Scientist: The target is N-alpha-acetyltransferase 40 from Peronosporaceae, possibly one domain of it, and the binder is a 65-residue minibinder.
Target sequence: MEISYQASNWGYDSRAKREELFADEARYLLVYDESIQALHPLKPLVGFVHFRFLDDDGALVLYLYEIQLAAKVQRQGLGKFLMILLLLVAKKHGMELMVLTVFKRNAGAMRFYTERMGFKIDETSPSACRDDSQDYEILSKSIAKKK
Starting binder: EEEEEEEFGDIPFSLEFLGSPELARDLEEIYRSAADDDYEDDDEKALARVLRRNGSSSFVVRRRR

A model of the two together, with the target as the first chain:
């Protein structure tokens, strides 16, 4: 099955990098509290992000599966910091969208994503498909393509 | 929870990507982005400013080991 591969030798390096990014594996960004002078293995974990790079029907997306912050760090702007960092990472890797799913009952997160981070209800969200019975929304934010 | 704008606090954090050396390198480049010229988006400039302000001593204190 190497015919399509051999026919386009151009971006072989790009292809290998693309395969690495889209490998079917979860990616984690871990956040540690450095205010305590503890050894590295003893640093408190105060947050994490679970995300993946997906080729969703031709669209290149960073899908945010989960973001968790300990209560003691939630009012420090860390959430916005992590989201912007992920947007920058996605931009460096040519992603077109950042996508997430959020429960409608989580009013704080909904406001955070839509009002502070500029996410919008994605066109694939149930509510955008005239199905208001679901308890979640799919939100997305377009990533500015720049060099 | 709505106090998250622009208040990237003084709590020192360190970050670690798992799973990909490319992402770890991306993080390192973002921390070292001394050339603000590469960041034209407002969100990118805001992040770079926070990294330089908070991390000039504490946030980026995790100098490469």
């Amino acid at each position: 099955m190497e015919i399509s591969y051999q026919a386009s030798n151009w971006g072989y390096d790009s292809r290998a990098k693309r395969e690495e990014l889209f490998a079917d594996e979860a990616r984690y960004l871990l956040v540690y509290d450095e205010s305590i002078q503890a050894l590295h293995p003893l640093k408190p974990l105060v947050g994490f992000v679970h995300f993946r790079f997906l080729d969703d029907d031709g669209a290149l997306v960073l899908y945010l599966y989960e973001i968790q912050l300990a209560a003691k760090v939630q009012r420090q702007g860390l959430g916005k910091f992590l989201m912007i960092l992920l947007l920058l990472v996605a931009k460096k890797h040519g992603m077109e969208l950042m996508v997430l799913t959020v429960f409608k009952r989580n009013a704080g997160a909904m406001r955070f994503y839509t009002e502070r981070m500029g996410f919008k209800i994605d066109e694939t969200s149930p509510s955008a498909c005239r199905d208001d019975s679901q308890d979640y929304e799919i939100l997305s934010k377009s990533i500015a393509k720049k060099k | 929870e709505e106090e998250e704008e622009e208040e990237f606090g003084d709590i020192p954090f360190s970050l670690e990507f798992l799973g990909s050396p490319e992402l770890a390198r991306d993080l390192e480049e973002i921390y070292r982005s001394a050339a603000d010229d590469d960041y034209e988006d407002d969100d990118e400039k805001a992040l770079a400013r926070v990294l330089r302000r908070n991390g000039s001593s504490s946030f980026v204190v995790r100098r490469r080991r």
How does the starting design sit?

Colleague: Its first strand runs alongside a target strand, with backbone hydrogen bonds from binder P12, S14, E16 and L18 to target E34, Y32, L30 and Y28. Between them, F13, L15 and F17 pack on nonpolar target residues such as V31, F81 and F51. Two binder helices add L23, L27, I30 and L47, which meet F53, L85, L88 and F81. Around that core, acidic residues face target lysines: E29 pairs with K92, E40 with K146 and E44 with K91. Keep in mind that the structures and the shifts in binding we discuss are a computational model's output; nobody has observed them.

Scientist: The first round is D10N/R25N/V50L. None of the three old residues has a steady target contact. True or false: the substitutions would cost the binder some of its binding?

Colleague: False; binding is predicted to be retained, and the starting design stays the reference. L50 now packs on the target's F81, as a larger nonpolar side chain plausibly would, and N10 just grazes Q76. F13 lets go of V46 and V73, which may offset the gain.

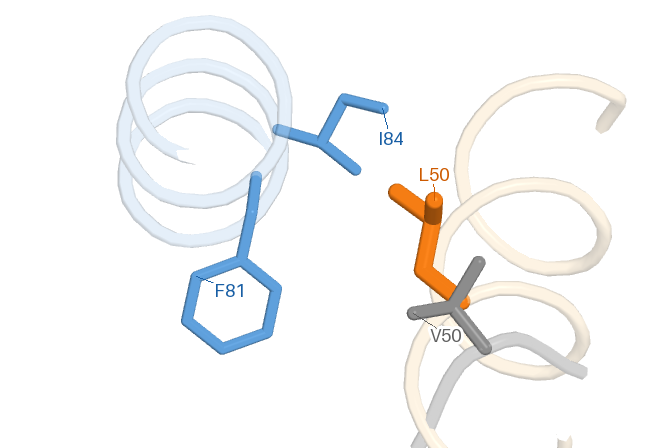
V50L in close-up, with the old side chain in gray, the new one in orange and target residues F81 and I84 in blue. The close-ups each come from a single predicted structure, whose polar contacts are dashed; only those that persist from model to model count as bonds in the text.

Scientist: Next, F8K/F13Y/E44I. F8 packs on the target's F81, F13 on V31, V46, V73 and L78, and E44 packs on L88 while pairing with K91. True or false: this makes a weaker binder?

Colleague: False; predicted binding barely shifts, and the reference is unchanged. K8 loses its steady contact and I44 keeps only L88. Y13 holds all of F13's packing and adds a hydrogen bond to Q76, which its hydroxyl makes possible. That may balance the losses.

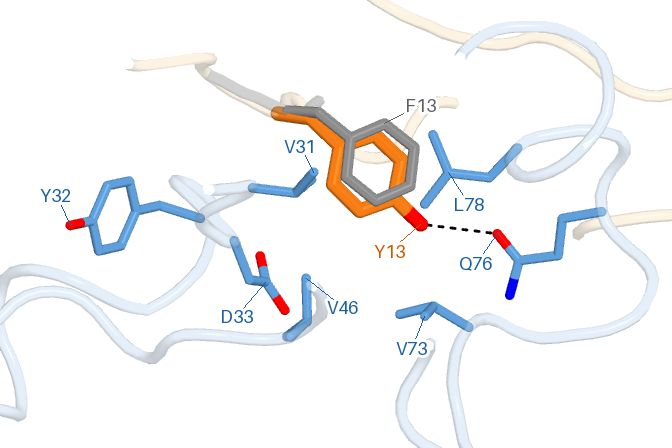
F13Y in close-up, with target residues V31, Y32, D33, V46, V73, Q76 and L78.

Scientist: Now P12R/Y31M/E40D. P12 has its backbone bond with E34 and packs on E34 and S35, Y31 touches nothing steadily, and E40 pairs with K146. Should this variant bind worse than the reference?

Colleague: No, about the same is predicted, so nothing is carried forward. R12 keeps the E34 backbone bond and its backbone gains one to S35. M31 reaches F81. D40 loses K146, perhaps because aspartate is shorter, although D41 now pairs with K91.

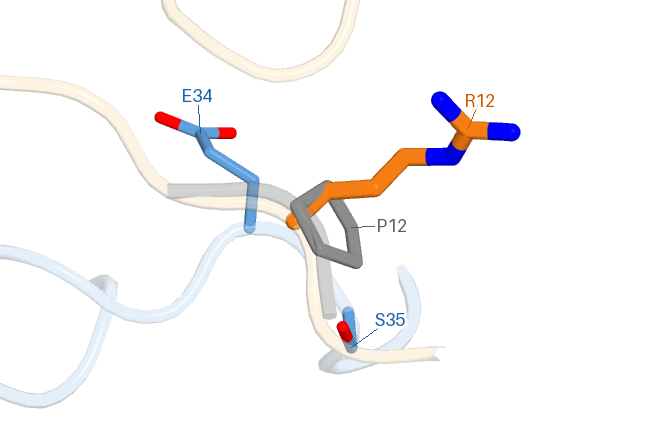
P12R in close-up, with target residues E34 and S35.

Scientist: The following round is E16V/L18M/E29K/D43V. E16 has its backbone pairing with L30 plus a hydrogen bond to Y32, L18 pairs with Y28 and packs on Y28 and L30, E29 bridges to K92, and D43 packs on I84. Is this neutral for binding?

Colleague: No, it's predicted to be detrimental, and the reference stands. The model doesn't settle on a reliable placement, so new contacts can't be read. One likely contributor is charge: E29K sets a lysine where a glutamate faced the target's K92. The four changes can't be separated.

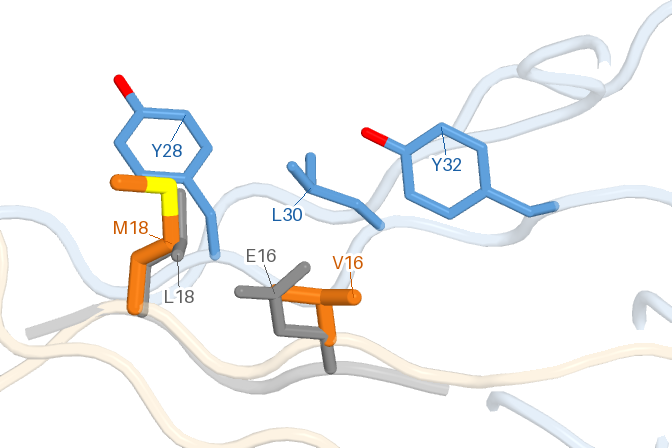
E16V and L18M in close-up, with target residues Y28, L30 and Y32.

Scientist: Then E7Y/S14M/E16W. E7 lightly touches Q76 and G77. S14 pairs with Y32 through its backbone and also hydrogen-bonds to E34, while E16 does the same with L30 and Y32. True or false: binding would suffer?

Colleague: True, some binding is predicted to be lost, and the reference remains. Again the placement is too uncertain to list contacts. Methionine lacks serine's hydroxyl and tryptophan lacks glutamate's charge, so weaker polar contacts with E34 and Y32 may be part of it.

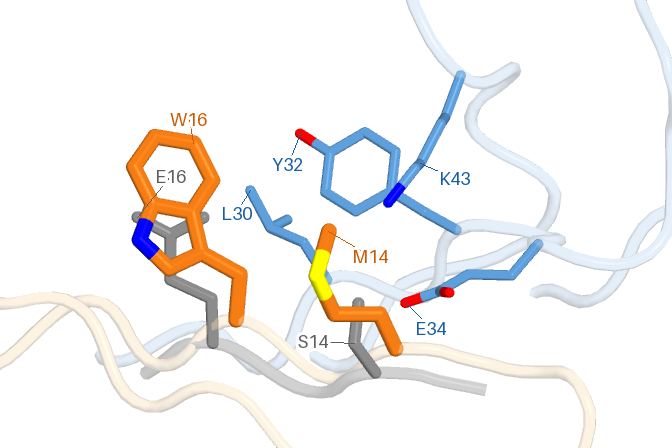
S14M and E16W in close-up, with target residues L30, Y32, E34 and K43.

Scientist: Next comes I11N/P12K/V50I. I11 packs on Q76, P12 is bonded to E34 and packs on E34 and S35, and V50 has no steady contact. True or false: a weaker binder results?

Colleague: False, it's predicted to be a stronger one, and all three substitutions enter the reference. N11 hydrogen-bonds to Q76, K12 keeps the E34 backbone bond and adds a backbone bond to S35, and I50 packs on F81. Exchanging a greasy side chain for a polar one beside polar Q76 plausibly helps, but no single change can claim the gain.

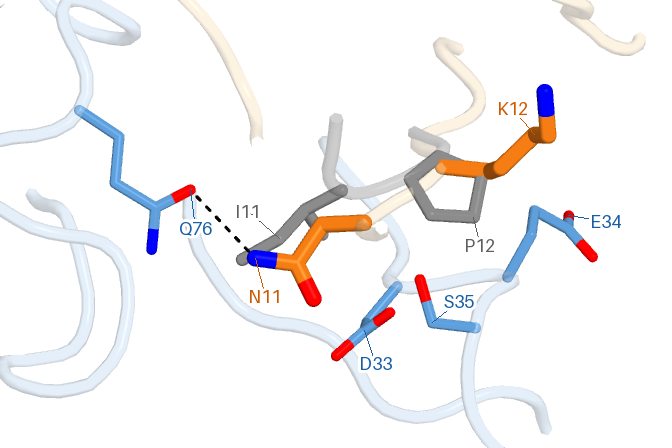
P12K and I11N in close-up, with target residues D33, E34, S35 and Q76.

Scientist: On that new reference, E4M/E7Q/L51H. E4 has no steady contact, E7 grazes Q76 and L51 grazes F81. Should we expect worse binding than the reference?

Colleague: Yes, worse is predicted, so the reference holds. The model gives no dependable placement. The old contacts were too slight to explain much, though L51H does put a more polar side chain near F81.

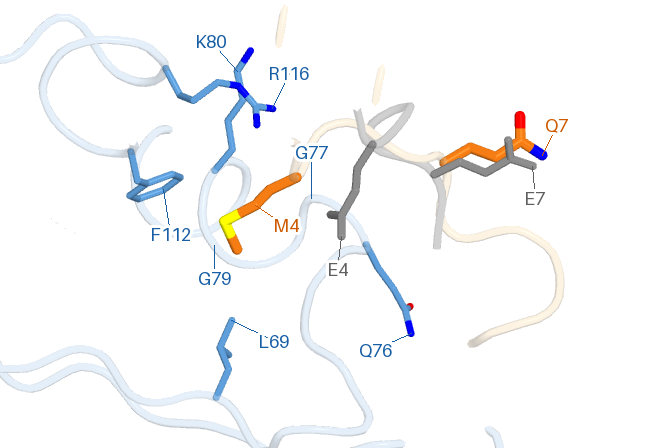
E4M and E7Q in close-up, laid onto the earlier design's pose, with target residues L69, Q76, G77, G79, K80, F112 and R116.

Scientist: Now F8L/F17H/L23F/L47E. F8 packs on Q76, G77 and L78, F17 on L29 and F51, L23 on F51, F53 and H93, and L47 on F81, L85 and L88. Neutral?

Colleague: No, strongly detrimental: a large loss is predicted, and the reference is kept. No trustworthy placement emerges. L47E would set a negative charge against three nonpolar target residues, a probable contributor, but the other three changes are mixed in with it.

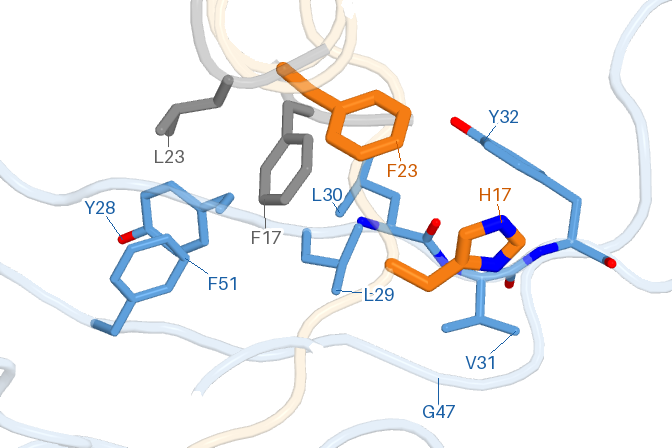
L23F and F17H in close-up, laid onto the earlier design's pose, with target residues Y28, L29, L30, V31, Y32, G47 and F51.

Scientist: The next round is E1F/E6H/E16Y. E1 has no steady contact, E6 bridges to K80, and E16 has its L30 pairing and Y32 hydrogen bond. True or false: binding drops?

Colleague: True, a loss is predicted, and the reference stays. F1 does find R116, but H6 loses K80. Y16 keeps the backbone pairing with L30 and the packing on Y32, yet not the hydrogen bond to Y32. Losing glutamate's charge at both positions may matter.

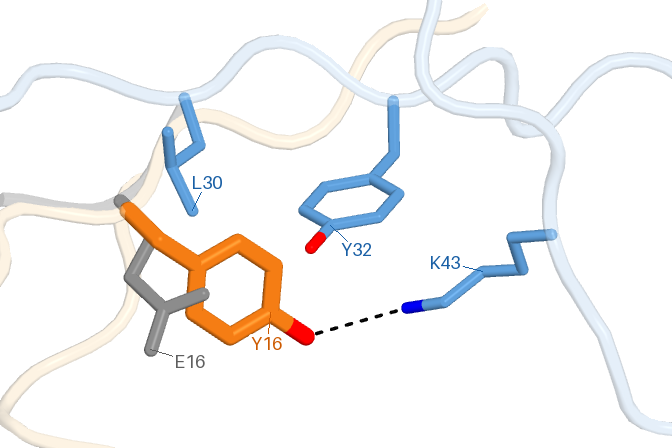
E16Y in close-up, with target residues L30, Y32 and K43.

Scientist: Then G19N/D42E/R64S, three positions without steady target contact. True or false: this weakens the binder?

Colleague: False, it's predicted to become stronger, and the three substitutions join the reference. None of the new residues touches the target steadily either. Elsewhere, E6 gains G77 and D43 gains L87, while E40 loses K91 and D41 loses A144. These contacts don't explain the improvement.

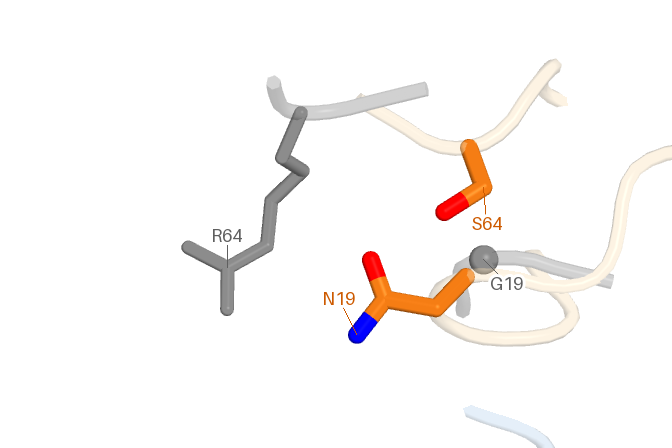
R64S and G19N in close-up, with the old binder laid onto the new pose and no target residue close enough to be drawn.

Scientist: On the updated reference, E3D/L18K/D41T. E3 is free of the target, L18 has its backbone bond to Y28 and packs there, and D41 pairs with K91. Would this bind worse?

Colleague: No, about the same is predicted, and the reference doesn't move. K18 keeps the backbone bond but not the packing, and T41 trades K91 for A144. A new bridge from E22 to R27 may compensate, since those charges are opposite.

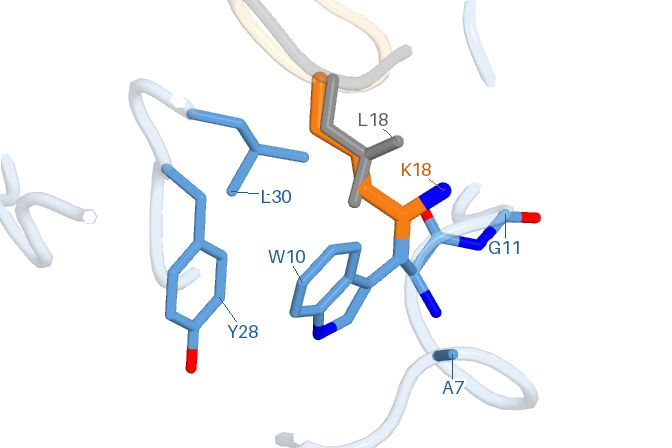
L18K in close-up, with target residues A7, W10, G11, Y28 and L30.

Scientist: Next, E6Q/E7Q/E40V. E6 bridges to K80 and R116, E7 grazes Q76, and E40 grazes K147. Is that neutral?

Colleague: No, it's predicted to be detrimental, and the reference is retained. Q6 has no steady contact, Q7 still grazes Q76, and V40 grazes K91. Neutral glutamine can't form E6's salt bridges, a likely part of the loss, though D43 also drops L87 and L88.

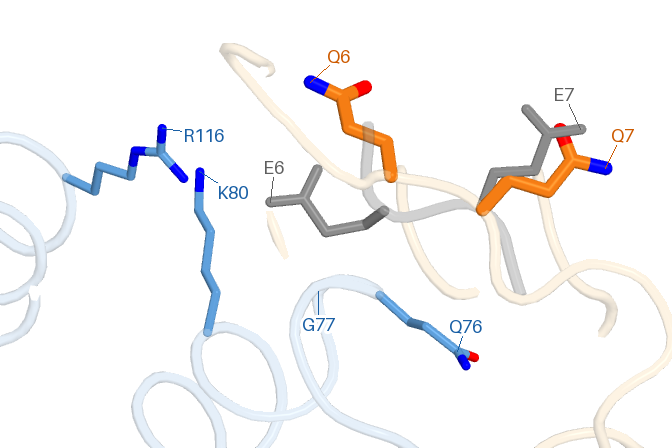
E6Q and E7Q in close-up, with target residues Q76, G77, K80 and R116.

Scientist: Now E3D/Y31L/D41T/N54R. E3 and N54 have no steady contact, Y31 grazes F81 and L85, and D41 pairs with K91. True or false: it costs binding?

Colleague: False; it's predicted to gain binding, and all four substitutions are carried forward. L31 packs on F81, R54's side chain hydrogen-bonds to the backbone of Q76, and T41 again swaps K91 for A144. E3D and D41T brought no gain alongside L18K, so Y31L and N54R are the likelier helpers, but that isn't isolated. E6 loses its K80 bridge here, so that bridge isn't indispensable.

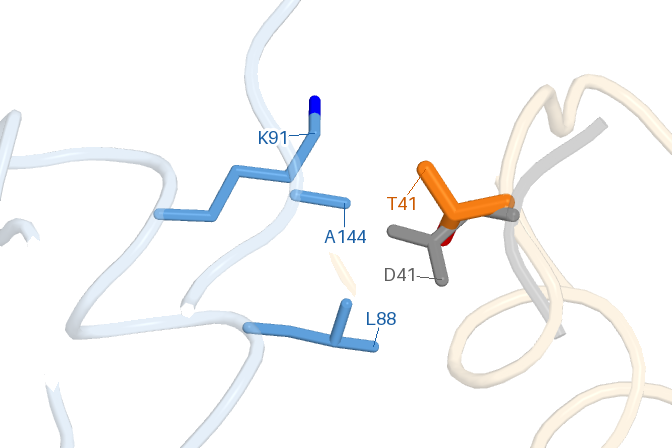
D41T in close-up, with target residues L88, K91 and A144.

Scientist: From there, F8Y/R25D/S33R, where none of the old residues holds a steady contact. True or false: a weaker binder?

Colleague: False, a stronger one is predicted, and these three also enter the reference. Y8 lightly touches Q76, while D25 and R33 stay clear of the target. E29 loses K92 and E44 loses K91, so the contacts don't account for the gain.

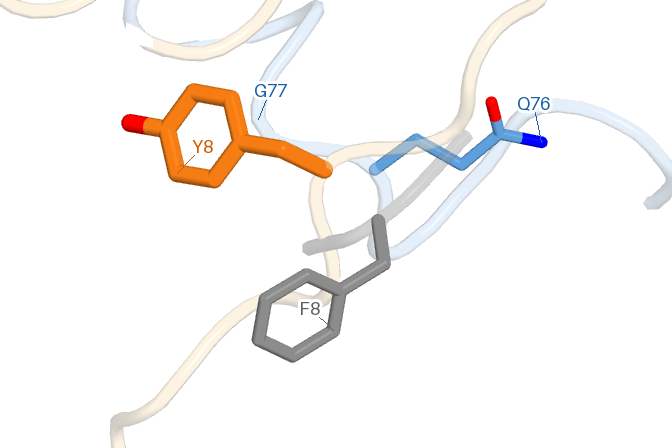
F8Y in close-up, with target residues Q76 and G77.

Scientist: Next, L18K/D37E/D38E. L18 bonds to and packs on Y28, and the two aspartates touch nothing steadily. Should it bind worse than the reference?

Colleague: No, roughly equal binding is predicted, and the reference stays put. K18 again keeps its backbone bond to Y28 without the packing, and E37 and E38 remain free. The preserved backbone bond probably makes the side chain less critical.

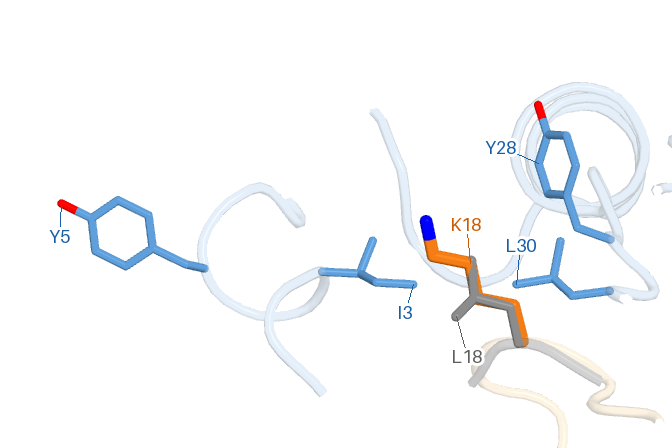
L18K in close-up, with target residues I3, Y5, Y28 and L30.

Scientist: And E16R/F59L/R62V? E16 has its L30 pairing and Y32 hydrogen bond, F59 packs on L78 and F81, and R62 packs on Y32. Neutral?

Colleague: No, badly detrimental: a large loss is predicted, and the reference survives. R16 keeps the L30 pairing but not the hydrogen bond to Y32, L59 keeps only F81, and V62 loses Y32. Smaller side chains at 59 and 62 plausibly cover less of the target, though the three effects are entangled.

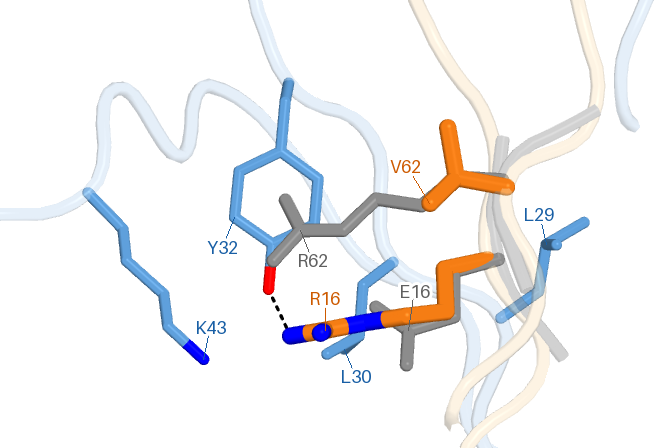
E16R and R62V in close-up, with target residues L29, L30, Y32 and K43.

Scientist: So which design is best overall, and what does it teach?

Colleague: The best is the reference that gained F8Y/R25D/S33R, predicted to bind far better than the starting design.
Final binder: EEDEEEEYGDNKFSLEFLNSPELADDLEEILRRAADDDYETEDEKALARILRRRGSSSFVVRRSR

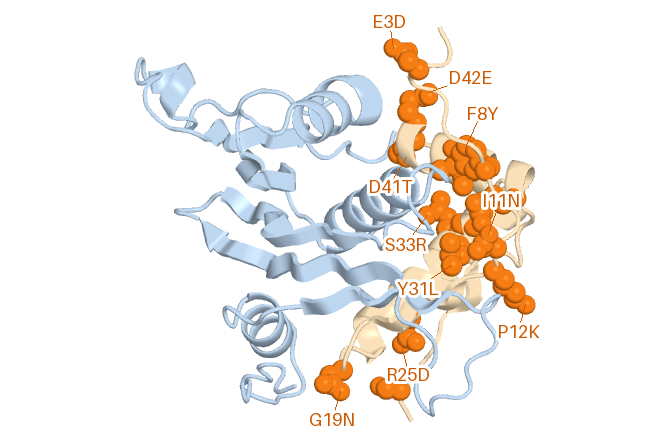
The whole final complex, with the target in pale blue, the binder in pale orange and the side chains that differ from the start as orange spheres.

Scientist: What does this target want from a binder, then?

Colleague: The predictions favor a strand whose backbone pairs with target E34, Y32, L30 and Y28 from binder positions 12, 14, 16 and 18. Lysine is tolerated at 18, and lysine or arginine at 12. Position 16 seems to want glutamate: valine, tryptophan, tyrosine and arginine each appeared only in losing combinations, though never alone.

Nonpolar side chains suit the face around F81, L85 and L88. L27, I30 and L47 serve it in the final design, along with I50 and L31. F13, L15 and F17 cover V31, F81, L29 and F51, and tyrosine is also tolerated at 13. Near Q76, polar N11 and R54 look favorable, but both arrived in mixed rounds.

Acidic residues suit the lysine-rich rim, yet single salt bridges there can go without harm. What to avoid, with the same caution about mixed rounds, is a charge at 47, trimming F59 and R62 together, and stripping the negative charge from 6 and 7 together. Some gains came from positions that don't touch the target, and the contacts leave those unexplained.